# Side-chain changes in a minibinder against RbsD/FucU

The target was the transport protein RbsD/FucU.

Target sequence: MLSGVPASISPELLKVLHEMGHGDTLVIGDANFPAASIAAEKNHINIRCDGHRATDMLDAILQLMPLDGFVEKPVTIMDKMEMHRDLECPVWDEFTDIVAKHDERGADAVGFLDRFAFYDAAKDAYAVVSTSETAFYACIMIQKGCL

Starting binder sequence: GRKLSPEERERRRREREELEAQKRKLEKEFEEYMKQAAALKEERERIEKSGMSEEEKRAAIAAIKEQERDLMGLEYNVLSQIIAIDFELKRLEQ

Predicted complex (target, then binder):
Amino acid sequence: MLSGVPASISPELLKVLHEMGHGDTLVIGDANFPAASIAAEKNHINIRCDGHRATDMLDAILQLMPLDGFVEKPVTIMDKMEMHRDLECPVWDEFTDIVAKHDERGADAVGFLDRFAFYDAAKDAYAVVSTSETAFYACIMIQKGCL
Amino acid sequence: GRKLSPEERERRRREREELEAQKRKLEKEFEEYMKQAAALKEERERIEKSGMSEEEKRAAIAAIKEQERDLMGLEYNVLSQIIAIDFELKRLEQ
């Protein structure tokens, strides 16, 4: 156990966060996100955070990892498909509130990608985090900055 | 490409067959949810055009919208599983 490191951050995840460079991305997927298969495409890093909500992991990670200050939208949420445009996604408000806790840009730091563009972008992530999040459309990508 | 052992080739073949069977089952579930959603949409439109009072319409439509939300969640989960299987099938093809 380390001072200043949230208990939900495993040694393996801590190593990933430390080794990520400025501009590298990290994806946090909901329970149905194909994290292992996407990670296998290019980077082969899938971190399992079973039993945790995506929101809990986002909050813990942002305590340790700054968001990129050189891009307008270092945070990307996977957008709803047209067939689900009327589906409410209250988890998106939770994500945005968490970002605002850790970055002064708040909601202005958050952008969206359509579902399949999000999957394509996730293939270039440094790592993909698996969670047990059951909220719909609870997939988020964050870009590491400098301290 | 790279040659696999006989055991690995057979394991991949069985895995592909299982994934394809799972995908077909999920596709049938997705189609069923889409049919239910279409039926709810038709019923909501019928109520909107009916002679019911505005208060009665709001109550009936609210109940239908709740069912539509439940179906959208089921559609999301099933489609997410189908997409995950497609990623795994691509991996097995090499």

All structures and outcomes below were computed with a structural model, and although plausible, they remain untested by experiment.

## The surface around target Met83, His84 and Asn32

The first variant put tyrosine in place of the binder's Phe30, glycine in place of Glu75 and valine in place of Leu79, and it ranked worse than the starting design. Tyr30 still lay against target Met83, while Val79 kept the contact with target Met81 and added Arg115 and Phe116. Glycine, however, lost the glutamate's hydrogen bond to target His84 and only grazed Met83, a possible source of the decline.

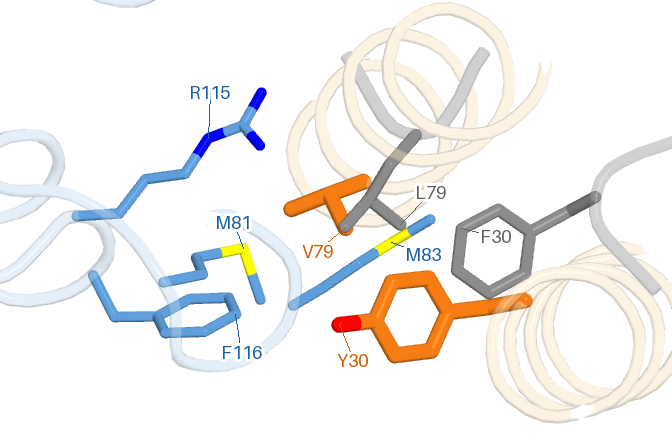
Valine in place of Leu79 and tyrosine in place of Phe30, with old side chains in gray, new ones in orange and target Met81, Met83, Arg115 and Phe116 in blue. In every panel, a dashed line is a polar contact in that particular model; the text follows the consensus of the predictions, so the two can differ.

With leucine in place of Gly73, serine in place of Tyr76 and tyrosine in place of Asn77, the design ranked far worse. The model could no longer place the binder reliably. Tyr76 had hydrogen-bonded to target Asp30 and rested against Met78, Arg115, Phe136 and Tyr137, a span too wide for serine, although the loss of Asn77's bond to target Asn32 could also have mattered.

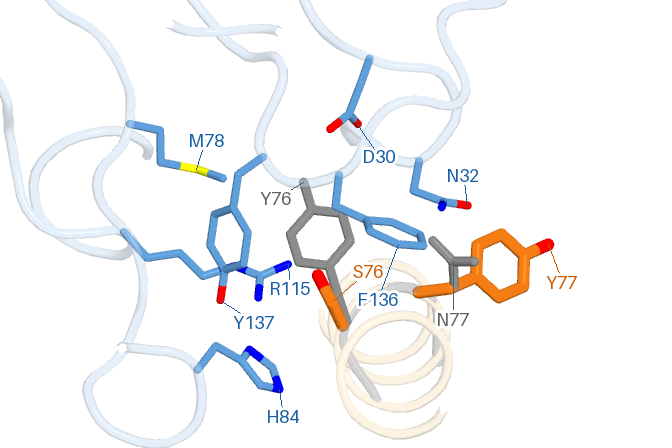
Serine in place of Tyr76 and tyrosine in place of Asn77, overlaid on the earlier pose near target Asp30, Asn32 and Phe136.

Glutamate in place of Gln22, histidine in place of Glu75 and arginine in place of Asn77 weakened the modelled interaction. Position 22 had no lasting contact with the target in either form. The other two mutations traded hydrogen bonds to target His84 and Asn32 for glancing contacts, suggesting that polarity was insufficient without suitable geometry.

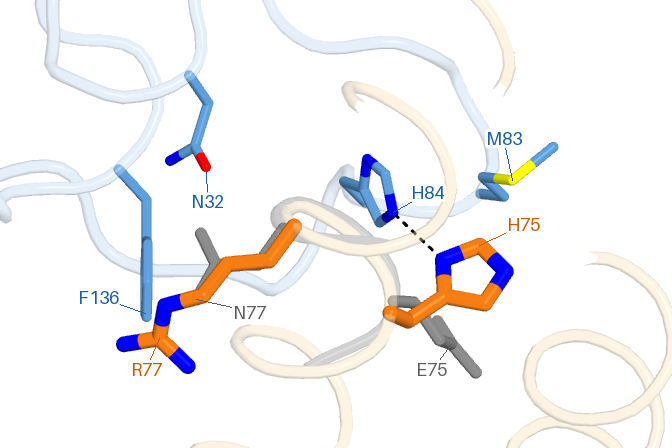
Histidine in place of Glu75 and arginine in place of Asn77, beside target Asn32, Met83, His84 and Phe136.

Serine in place of Glu75, alone, strengthened the modelled interaction. Serine kept the hydrogen bond to target His84 but gave up the packing against Met83, which the binder's Leu79 now reached. A small, neutral hydroxyl may have supplied the bond without the cost of partly burying a charge. This variant became the current lead, and Ser75 was carried forward.

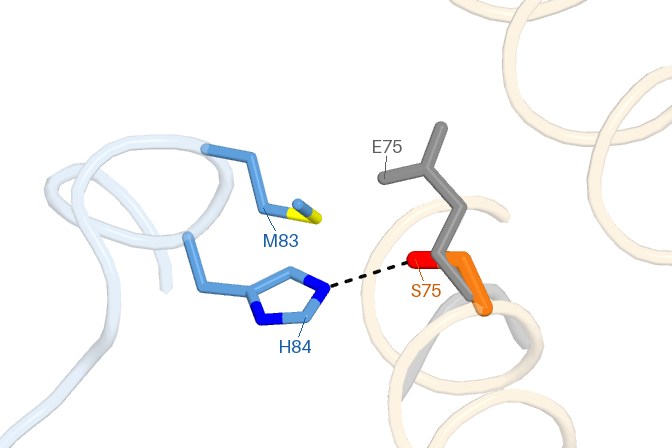
Serine in place of Glu75, beside target Met83 and His84.

## The region around target Asp30 and Arg115

A variant with glutamine in place of Tyr76, leucine in place of Asn77 and leucine in place of Phe87 ranked far worse than the current lead. No dependable binding arrangement emerged. The mutations removed the binder's partner for target Asn32 and two aromatic rings, of which Phe87 had covered target Pro34, Ile38, Glu41, Tyr119 and Lys123. Their separate costs could not be distinguished.

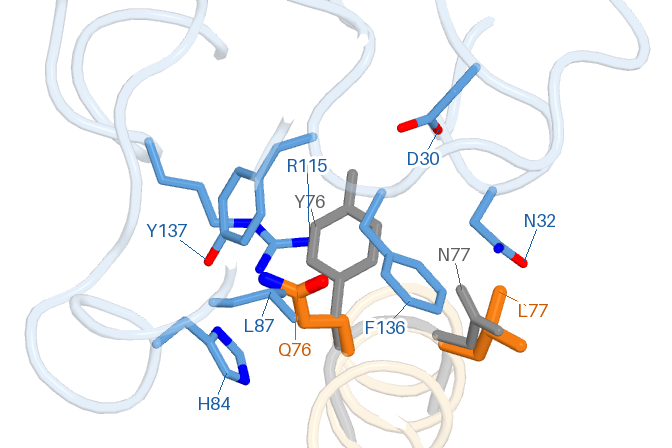
Glutamine in place of Tyr76 and leucine in place of Asn77, overlaid on the earlier pose near target Asp30, Asn32 and Arg115.

The modelled interaction grew weaker with glutamine in place of Ser80. Like serine, glutamine lay against target Asn32 and hydrogen-bonded to Arg115, and its longer side chain added a bond to Tyr119. Meanwhile, the binder's Leu79 exchanged its contact with target Met83 for one with Arg115. These contacts did not clearly explain the decline.

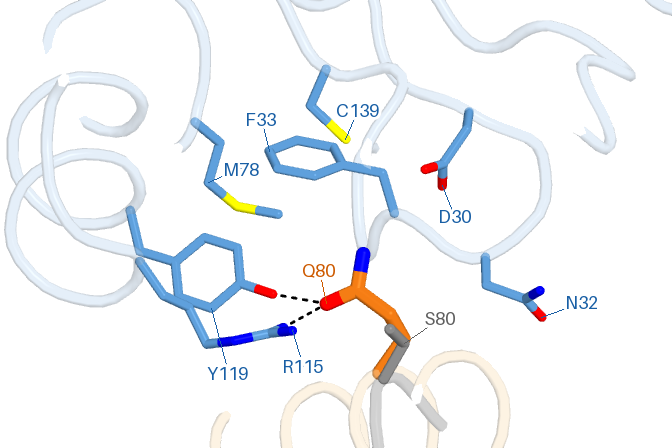
Glutamine in place of Ser80, near target Asn32, Arg115 and Tyr119.

Alanine in place of Tyr76 ranked far worse. With this single mutation, the binder's position became uncertain. A methyl group could neither bond to target Asp30 nor fill the space among Met78, His84, Arg115, Phe136 and Tyr137, which suggested that the tyrosine anchored the interface.

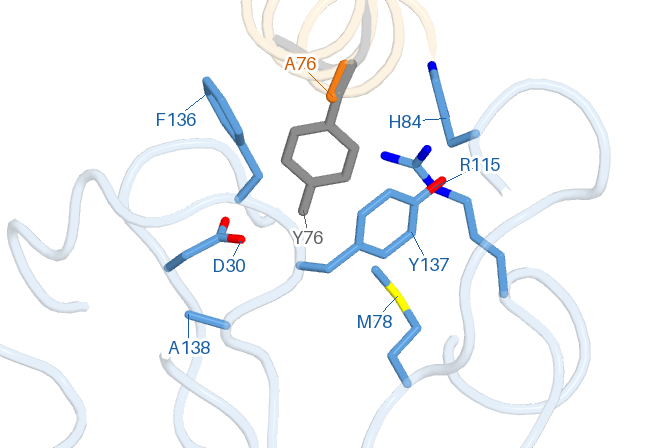
Alanine in place of Tyr76, overlaid on the earlier pose near target Asp30, Met78, Phe136 and Tyr137.

Tyrosine in place of Phe30, now tested alone, left the ranking essentially unchanged. The ring's contact with target Met83 became marginal. Elsewhere the binder gained hydrogen bonds to target Ser37 and the Tyr137 backbone but lost some packing, with no evident net benefit, so the current lead kept Phe30.

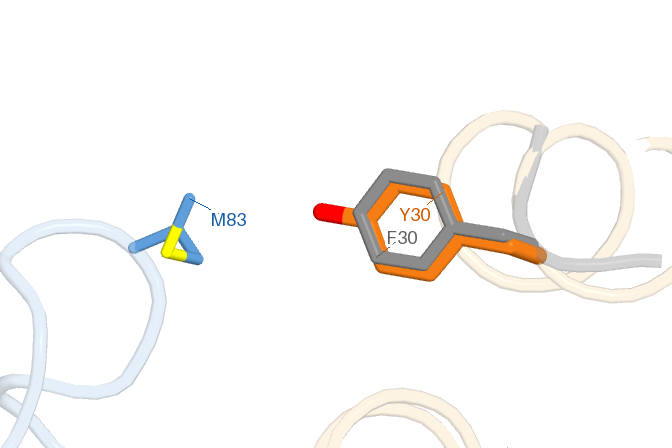
Tyrosine in place of Phe30, beside target Met83.

When phenylalanine stood in place of Tyr76, the design ranked far worse. Although the ring remained, the model found no convincing placement for the binder. Only the hydroxyl had been removed, so its hydrogen bond to the carboxylate of target Asp30 was probably central to this site.

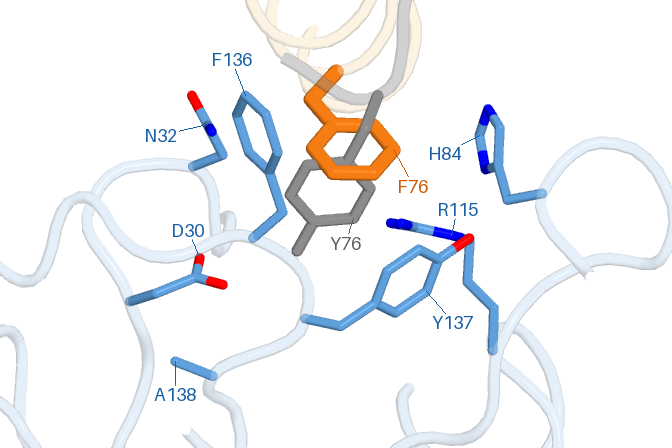
Phenylalanine in place of Tyr76, near target Asp30, Arg115, Phe136 and Tyr137.

Lysine in place of Ser75, tyrosine in place of Ser80 and alanine in place of Arg91 together ranked far worse. The complex was again poorly defined. Arg91 had only brushed target Ala40, whereas the serines had hydrogen-bonded to target His84 and Arg115. Their much larger replacements may have crowded the interface, though neither was tested alone.

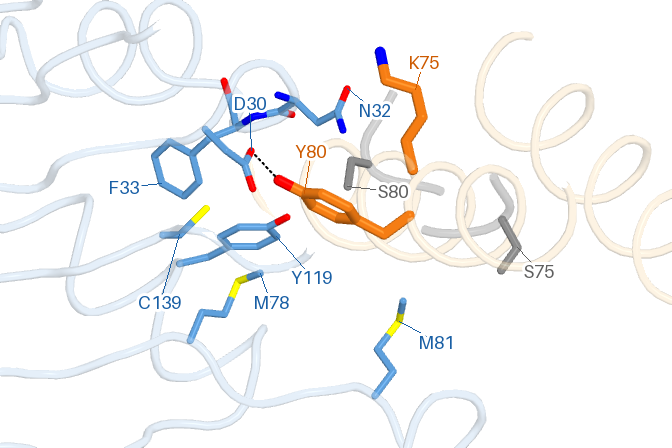
Tyrosine in place of Ser80 and lysine in place of Ser75, near target Asp30, Asn32, Met81 and Tyr119.

## The face spanning target Tyr119 and Phe136

Phenylalanine in place of Ile83 made no appreciable difference to the modelled interaction. The ring preserved isoleucine's contacts with target Arg115, Phe116 and Tyr119 and also reached Met81. There appeared to be room for extra hydrophobic bulk but little reward for it, and the mutation was not retained.

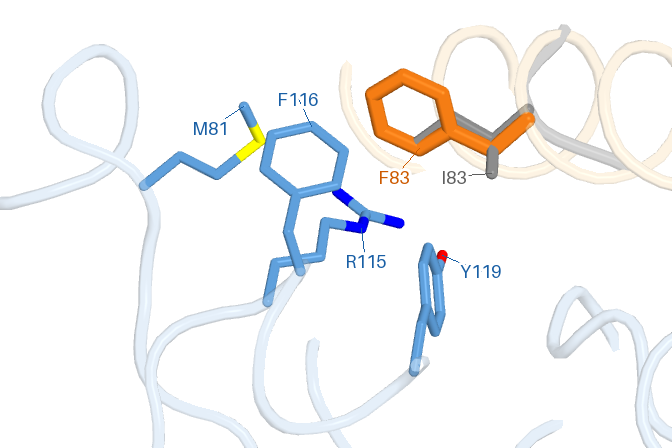
Phenylalanine in place of Ile83, beside target Met81, Arg115, Phe116 and Tyr119.

The variant with leucine in place of Tyr76 ranked far worse. It too lacked a reliable position on the target. Leucine offered hydrophobic surface, but neither a flat ring for target Phe136 and Tyr137 nor a hydrogen-bond donor for Asp30, consistent with a site that needed both shape and polarity.

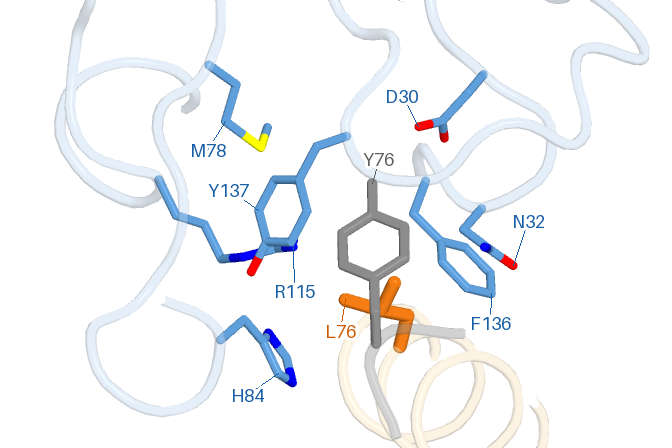
Leucine in place of Tyr76, near target Asp30, Met78, Phe136 and Tyr137.

Arginine in place of Lys41, glutamine in place of Ser80 and alanine in place of Ile83 made the modelled interaction stronger. Neither residue at binder position 41 held a contact with the target. Gln80 hydrogen-bonded to target Asp30 and Tyr119 and lay against Asn32 and Phe33, while Ala83 kept only the Tyr119 contact. New hydrogen bonds also joined the backbones of binder Met72 and Leu79 to target His84 and Arg115, respectively, and binder Tyr76 to the target's Tyr137 backbone.

Glutamine alone had ranked worse, so shrinking its neighbour one helical turn away may have let it settle differently, although no variant isolated that pairing. All three mutations passed into the current lead.

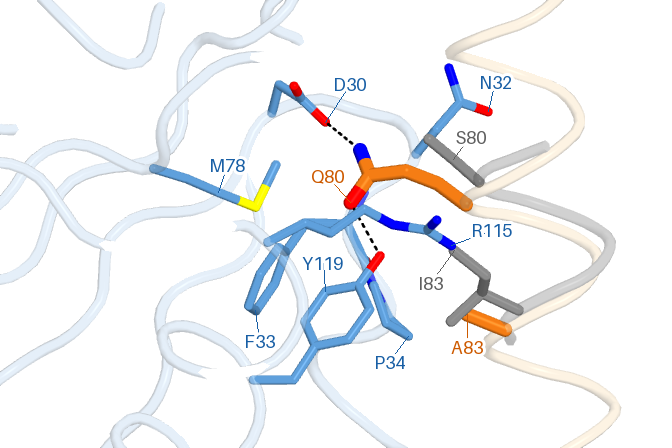
Glutamine in place of Ser80 and alanine in place of Ile83, near target Asp30, Asn32, Phe33 and Tyr119.

The ranking became far worse with tryptophan in place of Tyr76, isoleucine in place of Ala83 and valine in place of Lys90. No trustworthy complex was predicted, even though valine removed a positive charge near target Lys123. Tryptophan's larger ring probably could not reproduce tyrosine's bonds to target Asp30 and Tyr137, but restoring isoleucine beside Gln80 may also have contributed.

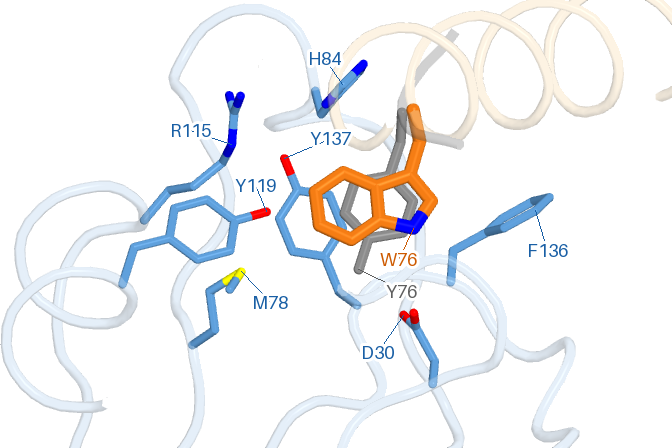
Tryptophan in place of Tyr76, near target Asp30, Met78, Phe136 and Tyr137.

## The binder's connecting loop and helical faces

With leucine in place of Met52, the design ranked about level with the current lead. This loop position made no sustained contact with the target before or after the mutation, which was not carried forward.

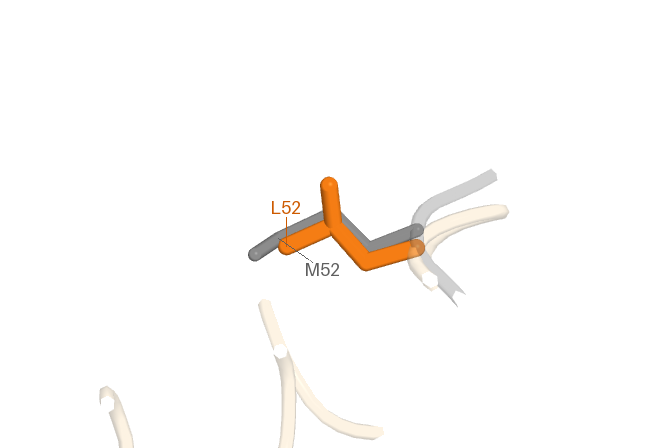
Leucine in place of Met52, with no target residue near enough to be drawn.

Valine in place of Phe30, asparagine in place of Leu74 and asparagine in place of Tyr76 gave a weaker modelled interaction. Val30 still met target Met83, but Asn74 lost leucine's faint contact with target Phe136. Asn76 bonded to target Arg115 instead of making tyrosine's contacts around Asp30. The binder shifted, bringing its Met34 and Ala37 against target Met83 and its Arg41 near the like-charged target Arg85, while losing the bond from its Asn77 to target Asn32. This alternative arrangement apparently compensated only in part.

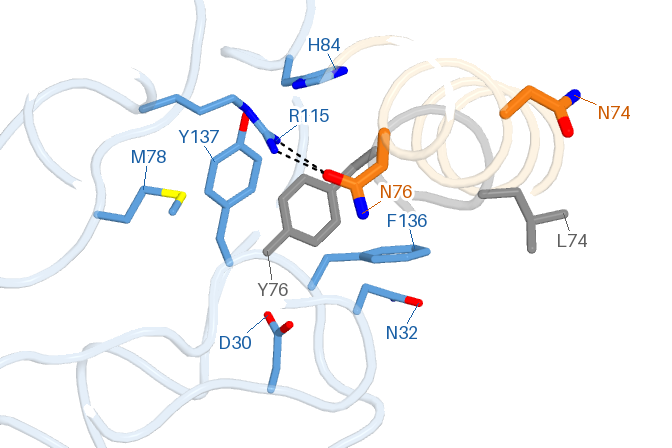
Asparagine in place of both Tyr76 and Leu74, near target Asp30, Asn32, Arg115 and Phe136.

## The interface as a whole

The best design carried Arg41, Ser75, Gln80 and Ala83. It ranked better than the starting design, and its interface was predicted with confidence.

Final binder sequence: GRKLSPEERERRRREREELEAQKRKLEKEFEEYMKQAAALREERERIEKSGMSEEEKRAAIAAIKEQERDLMGLSYNVLQQIAAIDFELKRLEQ

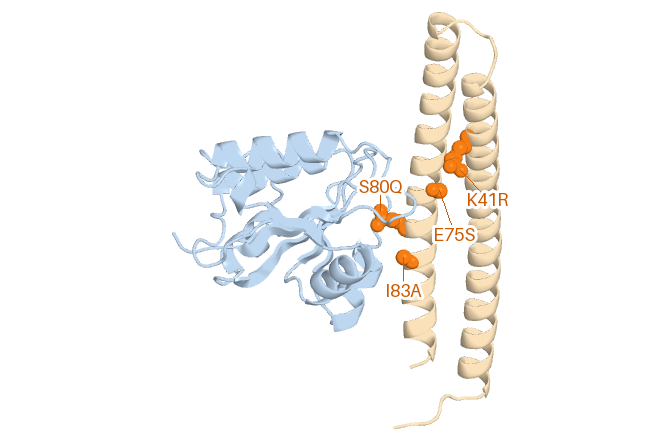
The final complex, with the target in pale blue, the binder in pale orange and side chains differing from the start as orange spheres.

Above all, the predictions favored tyrosine at binder position 76, with its ring against target Met78, Phe136 and Tyr137 and its hydroxyl bonded to Asp30. Every variant lacking it ranked worse, even the one with phenylalanine. They also favored a small hydrogen-bonding residue at position 75, where serine met target His84, and glutamine at position 80 when accompanied by Ala83 and Arg41.

The binder's Asn77 bonded to target Asn32, Leu79 covered target Met81 and Met83, and Phe87 spanned the surface from target Pro34 to Tyr119. These residues were changed only in combinations, so the case for keeping an amide at 77, an aliphatic side chain at 79 and a ring at 87 was less direct.

Extra bulk at positions 30 and 83 brought no predicted gain. The model's results argued against replacing Tyr76, giving up the hydrogen bonds to target His84 and Asn32, or lengthening the side chain at position 80 without regard to its neighbours.